Engineer: The target is a cold-shock domain protein from Gammaproteobacteria, and the binder is a nanobody. The site is a sheet of strands bearing aromatic side chains, bordered by loops that carry lysines.

Target sequence: MLEGTVKWFNNPKGYGFIQAQEATENQDVLIHYSVIEMEGFKTLKAGQSVQFEIGQGPKGLIATKVIPGNSGEQSGDKQGDTPASREESLPA

Starting nanobody: QLQLVESGGGLVQAGGSMRLSCAASGSFSIDDVGWHRQAPGKQRELVAAIADDYTGYDDSVKGRFTISRDNTKNTVYLQMNSLKVEDTAVYYCARIDIEDSPGLYWGQGTQVTVSS

Co-folded model of the target and the binder:
Amino acid sequence: MLEGTVKWFNNPKGYGFIQAQEATENQDVLIHYSVIEMEGFKTLKAGQSVQFEIGQGPKGLIATKVIPGNSGEQSGDKQGDTPASREESLPA
Amino acid sequence: QLQLVESGGGLVQAGGSMRLSCAASGSFSIDDVGWHRQAPGKQRELVAAIADDYTGYDDSVKGRFTISRDNTKNTVYLQMNSLKVEDTAVYYCARIDIEDSPGLYWGQGTQVTVSS
């Protein structure tokens, strides 16, 4: 089981990247929400600590199991963080 | 065959700007793309990603780099402004594929060297 930090997570599409604690040995790893072991909404946020396993997928390394850090929070997300305005801002 | 071709890298002075391009060959759509970089002695790290209208950036490049897509050219760009010596790395684009099996299709990489 590796330890790492969520670099970012795209909630609408359900994927993101984890930076492993030992970055010199492991590059940033793609994570799909389906491997997140938590109850309720499967979501992560940038800076969140996780434990995870890496496996060899048909397209390279992927996260195969992700356990959120010591919080274990599954009380619904705060959808109000992004009010029902259009997409997130794009710098131009 | 899927091929991603990065271009636009080279030598640039600190404070300068550079635009990288990532083009997919064939009929592949290039919807979800991440730009990654690998500095000497470090592992590959995600710098910026674009998925539809959503974009995300590593904190070290926010406000300086902009990722964008031109669907008419099936090309994703990384505009890099206010370049610093620590931005020196090989930059890779990767297509993020989550429909069949999650994974990344990597390009060959393009060298960016920022001199003081």

Analyst: All structures and outcomes here are computed, not measured, and each effect comes from comparing predicted interfaces. Numbering runs sequentially along each chain, without an antibody scheme. At the start, CDR1 meets target Lys13 and Tyr15, CDR2 lies around target Trp8, and CDR3 spans from target Tyr15 to Lys59. The framework adds backbone hydrogen bonds to target Lys7 and Asp28. Each mutant is built on, and compared with, the incumbent, the best design so far.

Engineer: Will the target be bound less tightly after Tyr54Lys + Leu104Ile?

Analyst: Yes, far less tightly, the prediction says. Binder Tyr54 rests against target Trp8 and Asn10, and binder Leu104 against target Phe17 and Leu30. The mutant has no reliable placement. Positive charge near a lysine-rich site could hurt, as could branching closer to the backbone at 104.

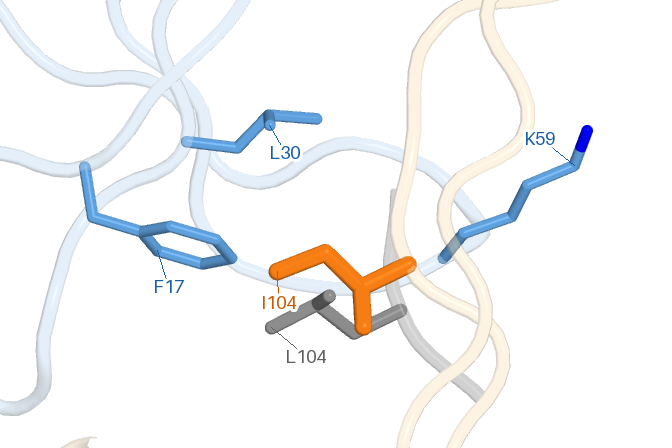
Leu104Ile near target Phe17, Leu30 and Lys59, with the old side chain gray, the new one orange and target residues blue. Each close-up shows one of several predicted models, with close polar atoms joined by dashes; the discussion ignores those that don't recur across predictions.

Engineer: Does Thr55Leu + Ser101Tyr bind more tightly than the incumbent?

Analyst: No, predicted binding is weaker. Binder Thr55 has no steady contact, while Ser101 touches target Pro58 and makes a backbone hydrogen bond with target Lys59. Tyrosine may crowd that loop, though the mutant's position is too uncertain to tell.

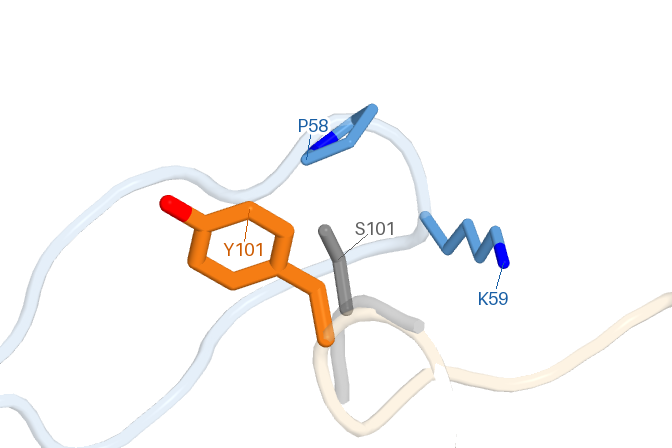
Ser101Tyr beside target Pro58 and Lys59.

Engineer: How would a binder carrying Tyr54Glu + Ile98Leu fare?

Analyst: Likely far better, and it becomes the incumbent. In CDR2, Glu54 stays against target Trp8 and hydrogen-bonds to target Asn10, whose amide suits a carboxylate partner. In CDR3, Leu98 only grazes target Lys13, Tyr15 and His32, whereas isoleucine packs against the latter two. Binder Ala51 and Pro102 gain contact with target Asn10 and Ile62 respectively, while binder Ile96 leaves target Phe17. Either mutation could be responsible for the gain.

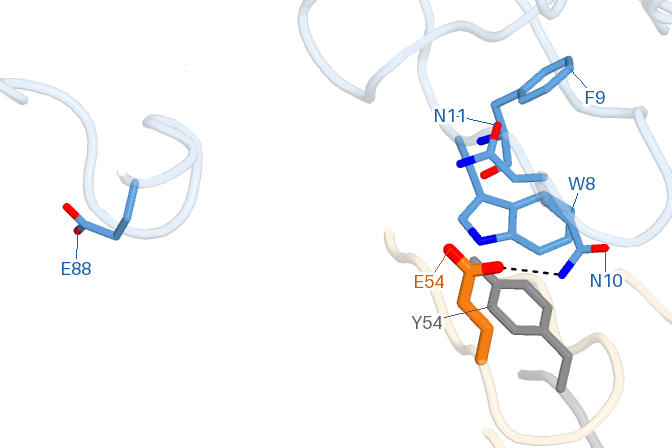
Tyr54Glu with target Trp8, Phe9 and Asn10.

Engineer: Is Ile50Val + Glu54Leu a weaker or stronger partner?

Analyst: Weaker, as modelled. Binder Leu54 touches target Asn10 but cannot replace glutamate's hydrogen bond, and it loses the packing against target Trp8. Binder Val50 gives up a faint contact with target Tyr15. This suggests that 54 benefits from a hydrogen-bond acceptor.

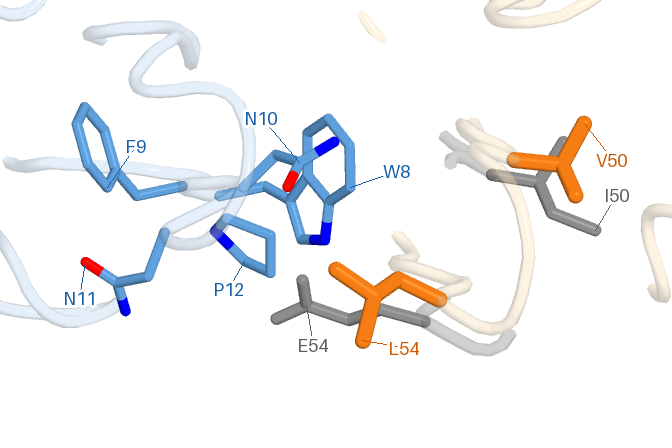
Glu54Leu and Ile50Val with target Trp8 and Asn10.

Engineer: Does Gly56Ala + Leu104Trp improve recognition?

Analyst: No, predicted recognition worsens sharply. Binder Gly56 just brushes target Trp8, and binder Leu104 sits on target Phe17 and Leu30. Tryptophan may be too large for that spot, but there is no dependable complex to show it.

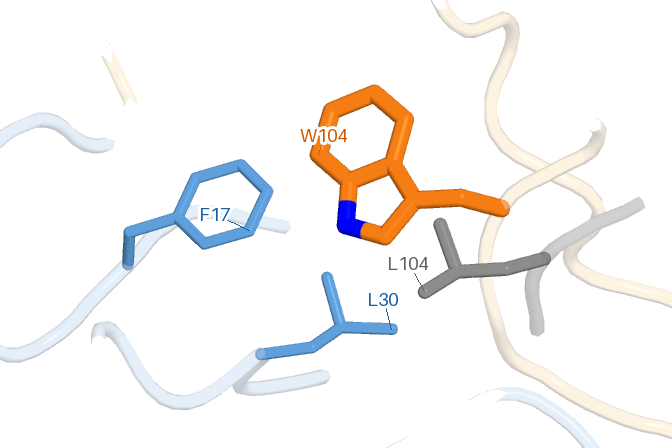
Leu104Trp beside target Phe17 and Leu30.

Engineer: Is binding gained or reduced with Ala51Asp + Ser101Asp?

Analyst: Greatly reduced in the prediction, with no clear docking arrangement. Binder Ala51 fits against target Trp8 and Asn10, where partly burying a charge could be costly. Binder Ser101 bonds to target Lys59 through the backbone, so an acid there need not find the lysine's charge.

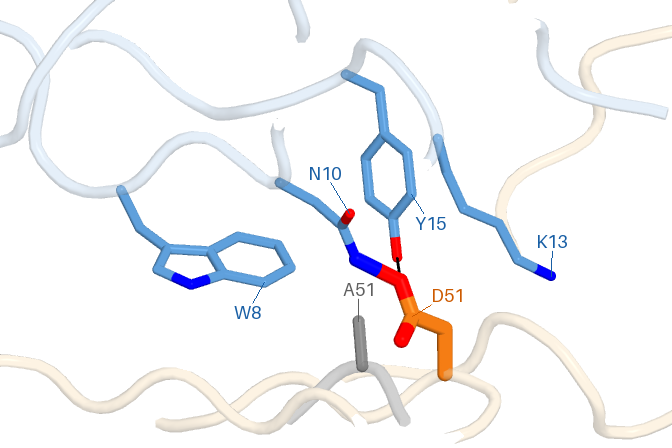
Ala51Asp among target Trp8, Asn10, Lys13 and Tyr15.

Engineer: Will Ile96Leu + Asp97Ser loosen the hold on the target?

Analyst: Yes, it is expected to be much looser. In CDR3, Ile96 lies against target Tyr15 and Leu30, and Asp97 forms a salt bridge with target Lys59. Serine cannot keep that charge pairing, a plausible cost, although the mutant's contacts remain unresolved.

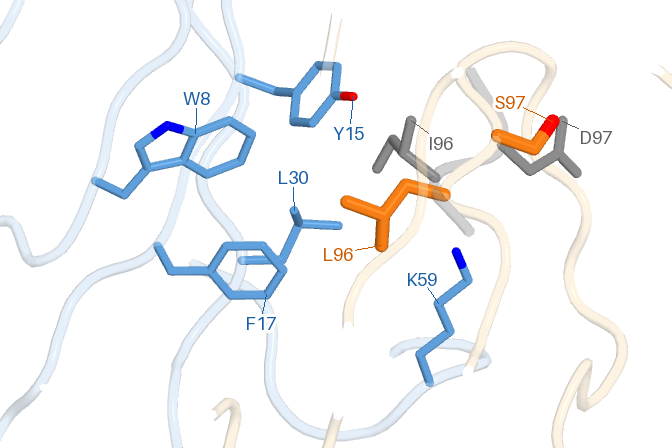
Ile96Leu and Asp97Ser with target Tyr15, Phe17, Leu30 and Lys59.

Engineer: Does Ile50Leu + Asp97Thr bind more tightly than the incumbent?

Analyst: No, computed binding is weaker. Binder Leu50 skims target Tyr15 as isoleucine does. Binder Thr97 still touches target Lys59 but lacks the salt bridge, and binder Pro102 leaves target Ile62. Contacts gained elsewhere apparently do not compensate, which points to the value of charge at 97.

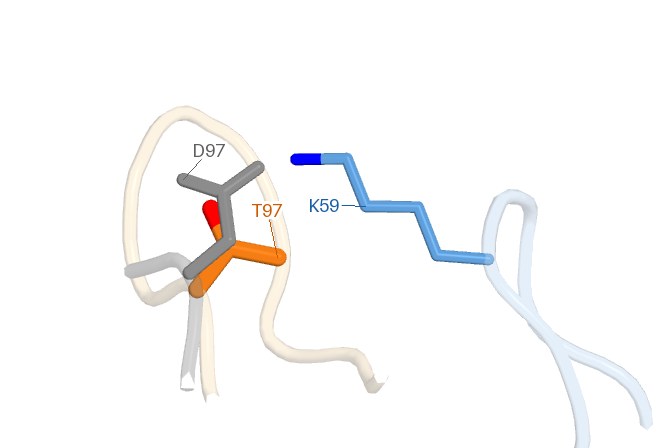
Asp97Thr beside target Lys59.

Engineer: How would the binder fare with Leu98Val + Leu104Phe?

Analyst: Likely far worse. Binder Val98 settles against target Tyr15 and His32, and binder Phe104 keeps leucine's partners, target Phe17 and Leu30. However, backbone hydrogen bonds disappear between binder Arg44 and target Asp28, and between binder Glu99 and target Lys59. The larger ring may shift the whole nanobody, so that local packing comes at a cost farther away.

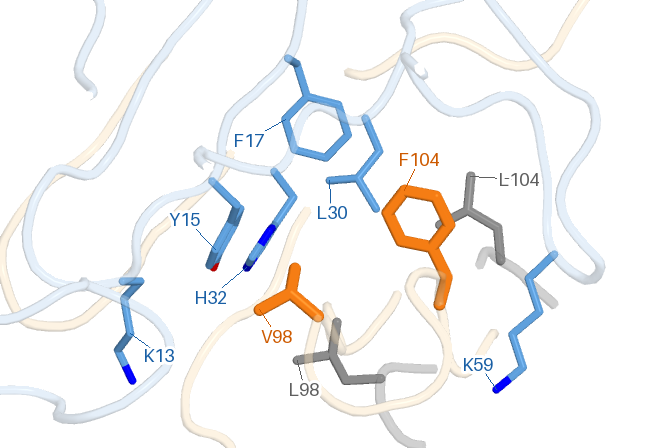
Leu104Phe and Leu98Val with target Tyr15, Phe17, Leu30 and His32.

Engineer: Does Asp31Glu + Gly56Tyr make a weaker or stronger partner?

Analyst: Stronger, by prediction, and both mutations join the incumbent. Binder position 31 has no steady contact with either acid. In CDR2, where glycine hardly reaches target Trp8, Tyr56 lies against both Trp8 and Lys7. An aromatic ring suits an indole and a lysine's hydrocarbon stem, making it the likelier contributor, though its effect is not isolated. Binder Glu54 also gains a hydrogen bond to target Trp8, and binder Asp32 one to target Tyr15, while binder Leu46 and Asp58 stop packing against target Lys7.

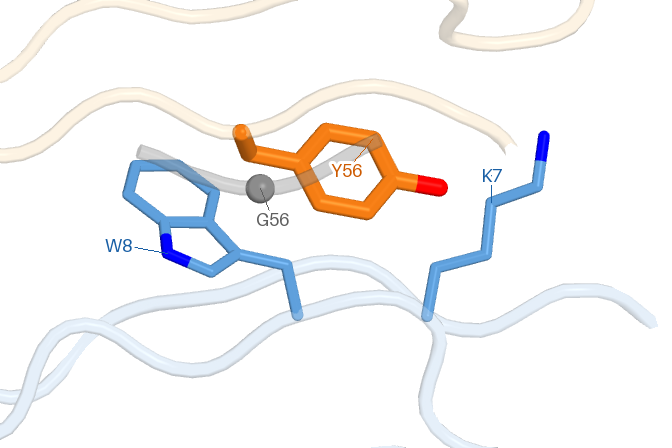
Gly56Tyr beside target Lys7 and Trp8.

Engineer: Will the target be held less tightly after Leu98Ile + Tyr105Thr?

Analyst: Yes, less tightly, as modelled. Binder Ile98 reaches target Lys13 and His32 as well as leucine's partner, Tyr15. Binder Thr105 scarcely meets target Lys59, which tyrosine lies against. Lost cover on that lysine may matter, or isoleucine may fit less well despite touching more.

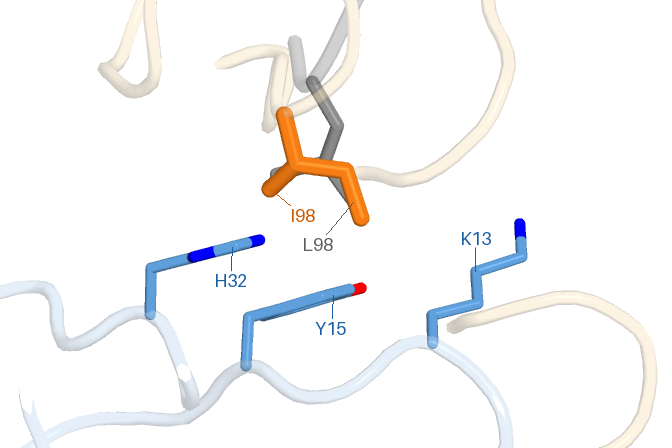
Leu98Ile with target Lys13, Tyr15 and His32.

Engineer: Is Ile96Gln + Ser101Tyr a tighter binder than the incumbent?

Analyst: No, it is predicted to be far weaker, and no trustworthy complex emerges. Glutamine puts a polar amide where binder Ile96 meets the ring of target Tyr15. Tyrosine again adds bulk where binder Ser101 bonds to target Lys59. Either could upset CDR3.

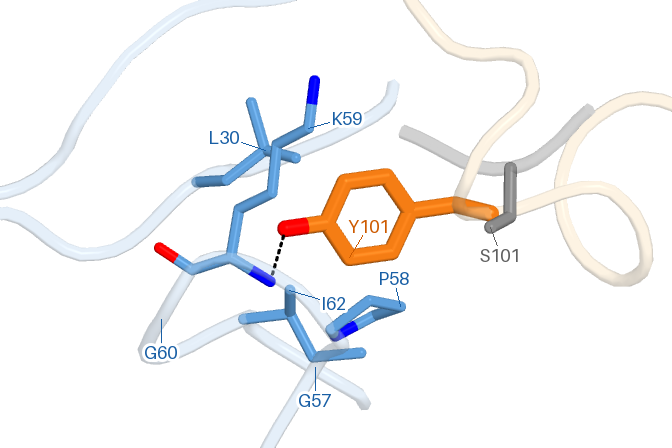
Ser101Tyr near target Pro58, Lys59 and Ile62.

Engineer: Were the binder to carry Ile96Tyr + Ser101Asn, how would it fare?

Analyst: Likely worse. Binder Tyr96 keeps target Tyr15 and adds Phe17, and binder Asn101 retains the backbone bond with target Lys59. Binder Pro102 loses target Ile62, but binder Glu31 gains a salt bridge with target Lys13. The contacts do not clearly explain the decline.

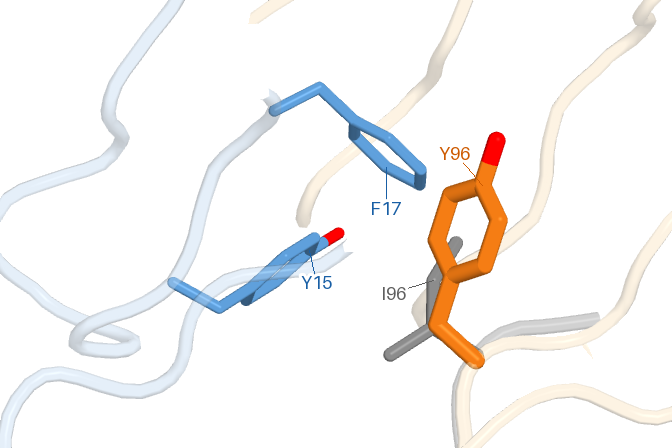
Ile96Tyr beside target Tyr15 and Phe17.

Engineer: Is Asp32Ile + Ser101Asn a weaker or stronger partner?

Analyst: Far weaker in the prediction, with its placement uncertain. In CDR1, Asp32 makes a salt bridge with target Lys13 and a hydrogen bond to target Tyr15, and an isoleucine side chain can make neither. Asn101 also appears in the previous, milder loss, which casts suspicion on Asp32Ile without isolating it.

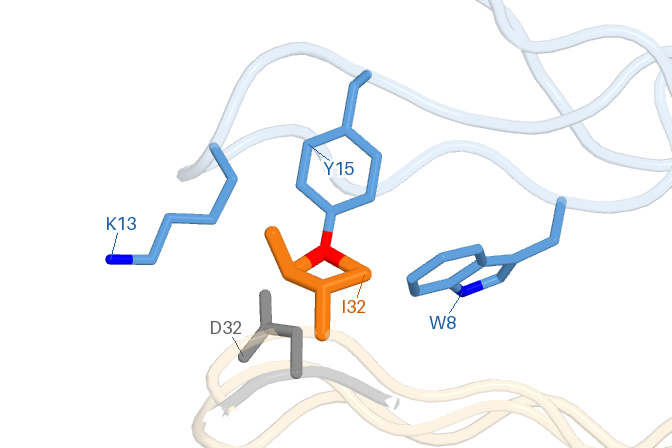
Asp32Ile with target Trp8, Lys13 and Tyr15.

Engineer: Does Tyr56Leu + Leu98Phe confer better recognition?

Analyst: No, modelled recognition is much worse. Binder Leu56 still meets target Lys7 and Trp8, and binder Phe98 spreads from target Tyr15 onto Leu30 and His32. Yet framework Arg44 loses its backbone bond with target Asp28, and framework Gln43 leaves target Asn26. As with Phe104, extra bulk in CDR3 may pull the framework out of position.

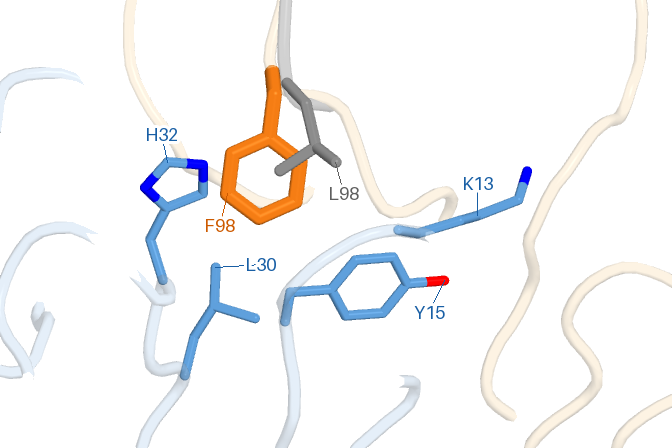
Leu98Phe among target Lys13, Tyr15, Leu30 and His32.

Engineer: Is binding gained or reduced with Ile96Thr + Pro102Asp?

Analyst: Predicted binding is greatly reduced. Binder Thr96 stays on target Tyr15, but binder Asp102 trades proline's partners, target His32 and Ile62, for Pro58. Binder Asp97 loses its salt bridge, and binder Asp32 parts from target Tyr15. Proline's rigid, nonpolar ring may both supply packing and shape CDR3.

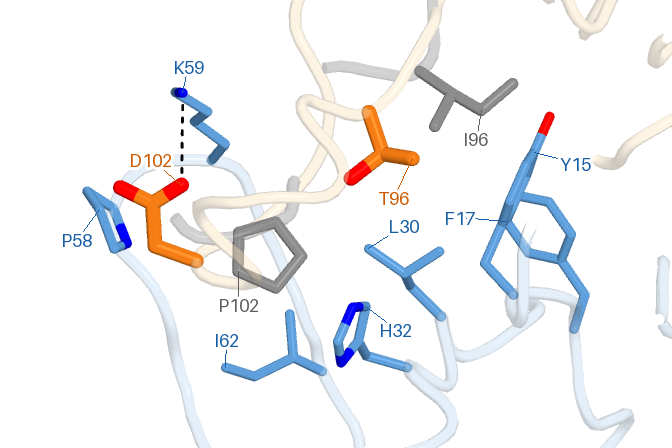
Pro102Asp and Ile96Thr with target Tyr15, His32, Pro58 and Ile62.

Engineer: Will the target be bound less tightly after Asp97Ser + Ser101Gly?

Analyst: Yes, that is the prediction. Binder Ser97 replaces the salt bridge to target Lys59 with a hydrogen bond, while binder Gly101 keeps the backbone bond to that lysine. A neutral hydroxyl is probably a poorer partner for the charge, and glycine may make the loop floppier.

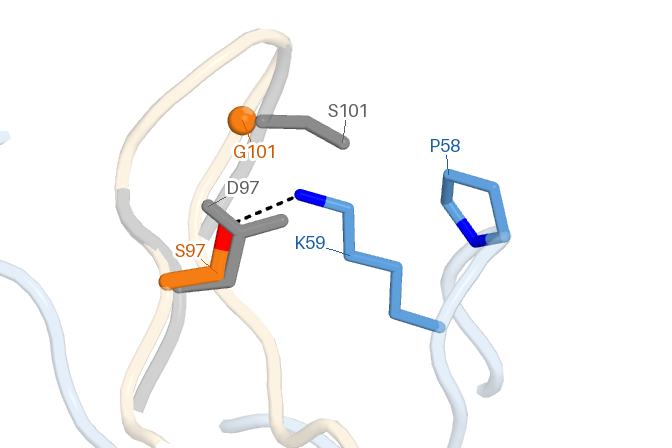
Ser101Gly and Asp97Ser beside target Pro58 and Lys59.

Engineer: Does Ile30Leu + Leu98Ile bind more tightly than the incumbent?

Analyst: No, computed binding is weaker. Binder position 30 has no steady contact before or after. Binder Ile98 again adds target Lys13 and His32 to Tyr15, and binder Ile96 regains target Phe17, so the contacts offer no obvious cause. Both mutants that restore Ile98 fall behind, suggesting a preference for leucine, though each carries another mutation.

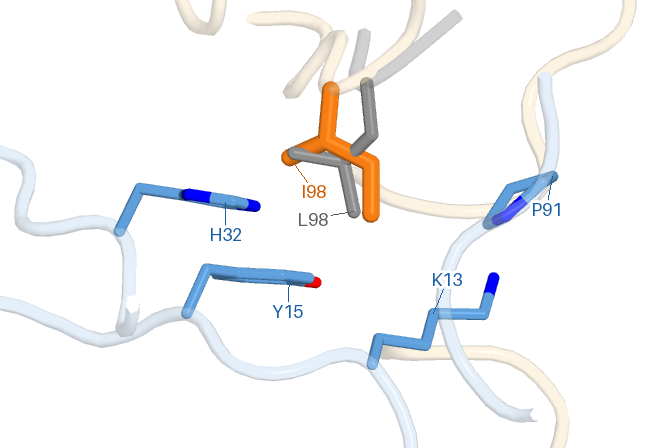
Leu98Ile near target Lys13, Tyr15 and His32.

Engineer: Which design ranks best overall?

Analyst: The one carrying Asp31Glu + Tyr54Glu + Gly56Tyr + Ile98Leu. It ranks far above the start, and its interface is predicted with confidence.

Final nanobody: QLQLVESGGGLVQAGGSMRLSCAASGSFSIEDVGWHRQAPGKQRELVAAIADDETYYDDSVKGRFTISRDNTKNTVYLQMNSLKVEDTAVYYCARIDLEDSPGLYWGQGTQVTVSS

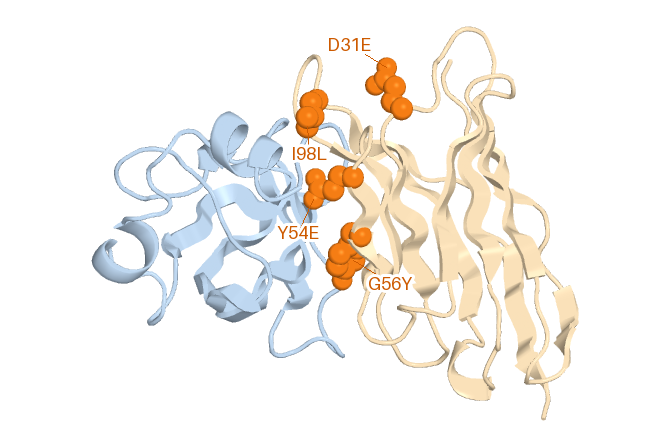
The final complex, with the target pale blue, the binder pale orange and side chains that differ from the start as orange spheres.

Engineer: What does this target want from a binder?

Analyst: The predictions favor nonpolar cover for its aromatic face and acids for its lysines. Binder Asp32 and Asp52 pair with target Lys13, binder Asp58 with target Lys7, and binder Asp97 with target Lys59. Around target Trp8, they favor a small alanine at binder position 51, a hydrogen-bonding glutamate at 54 and a tyrosine at 56. In CDR3, they favor the medium aliphatic Ile96, Leu98 and Leu104 over target Tyr15, Phe17 and Leu30. Binder Pro102 covers target His32 and Ile62, while binder Ser101 and Tyr105 hold target Lys59.

Because the mutations come in pairs, individual preferences are inferences. Still, the predictions argue against removing the acids at binder positions 32 and 97, adding acids at 51, 101 or 102, or placing aromatic rings at 96, 98, 101 or 104. They also favor preserving the framework's backbone bond from Arg44 to target Asp28. A side chain that touches more of the target does not necessarily improve predicted binding, especially when hydrogen bonds elsewhere are lost.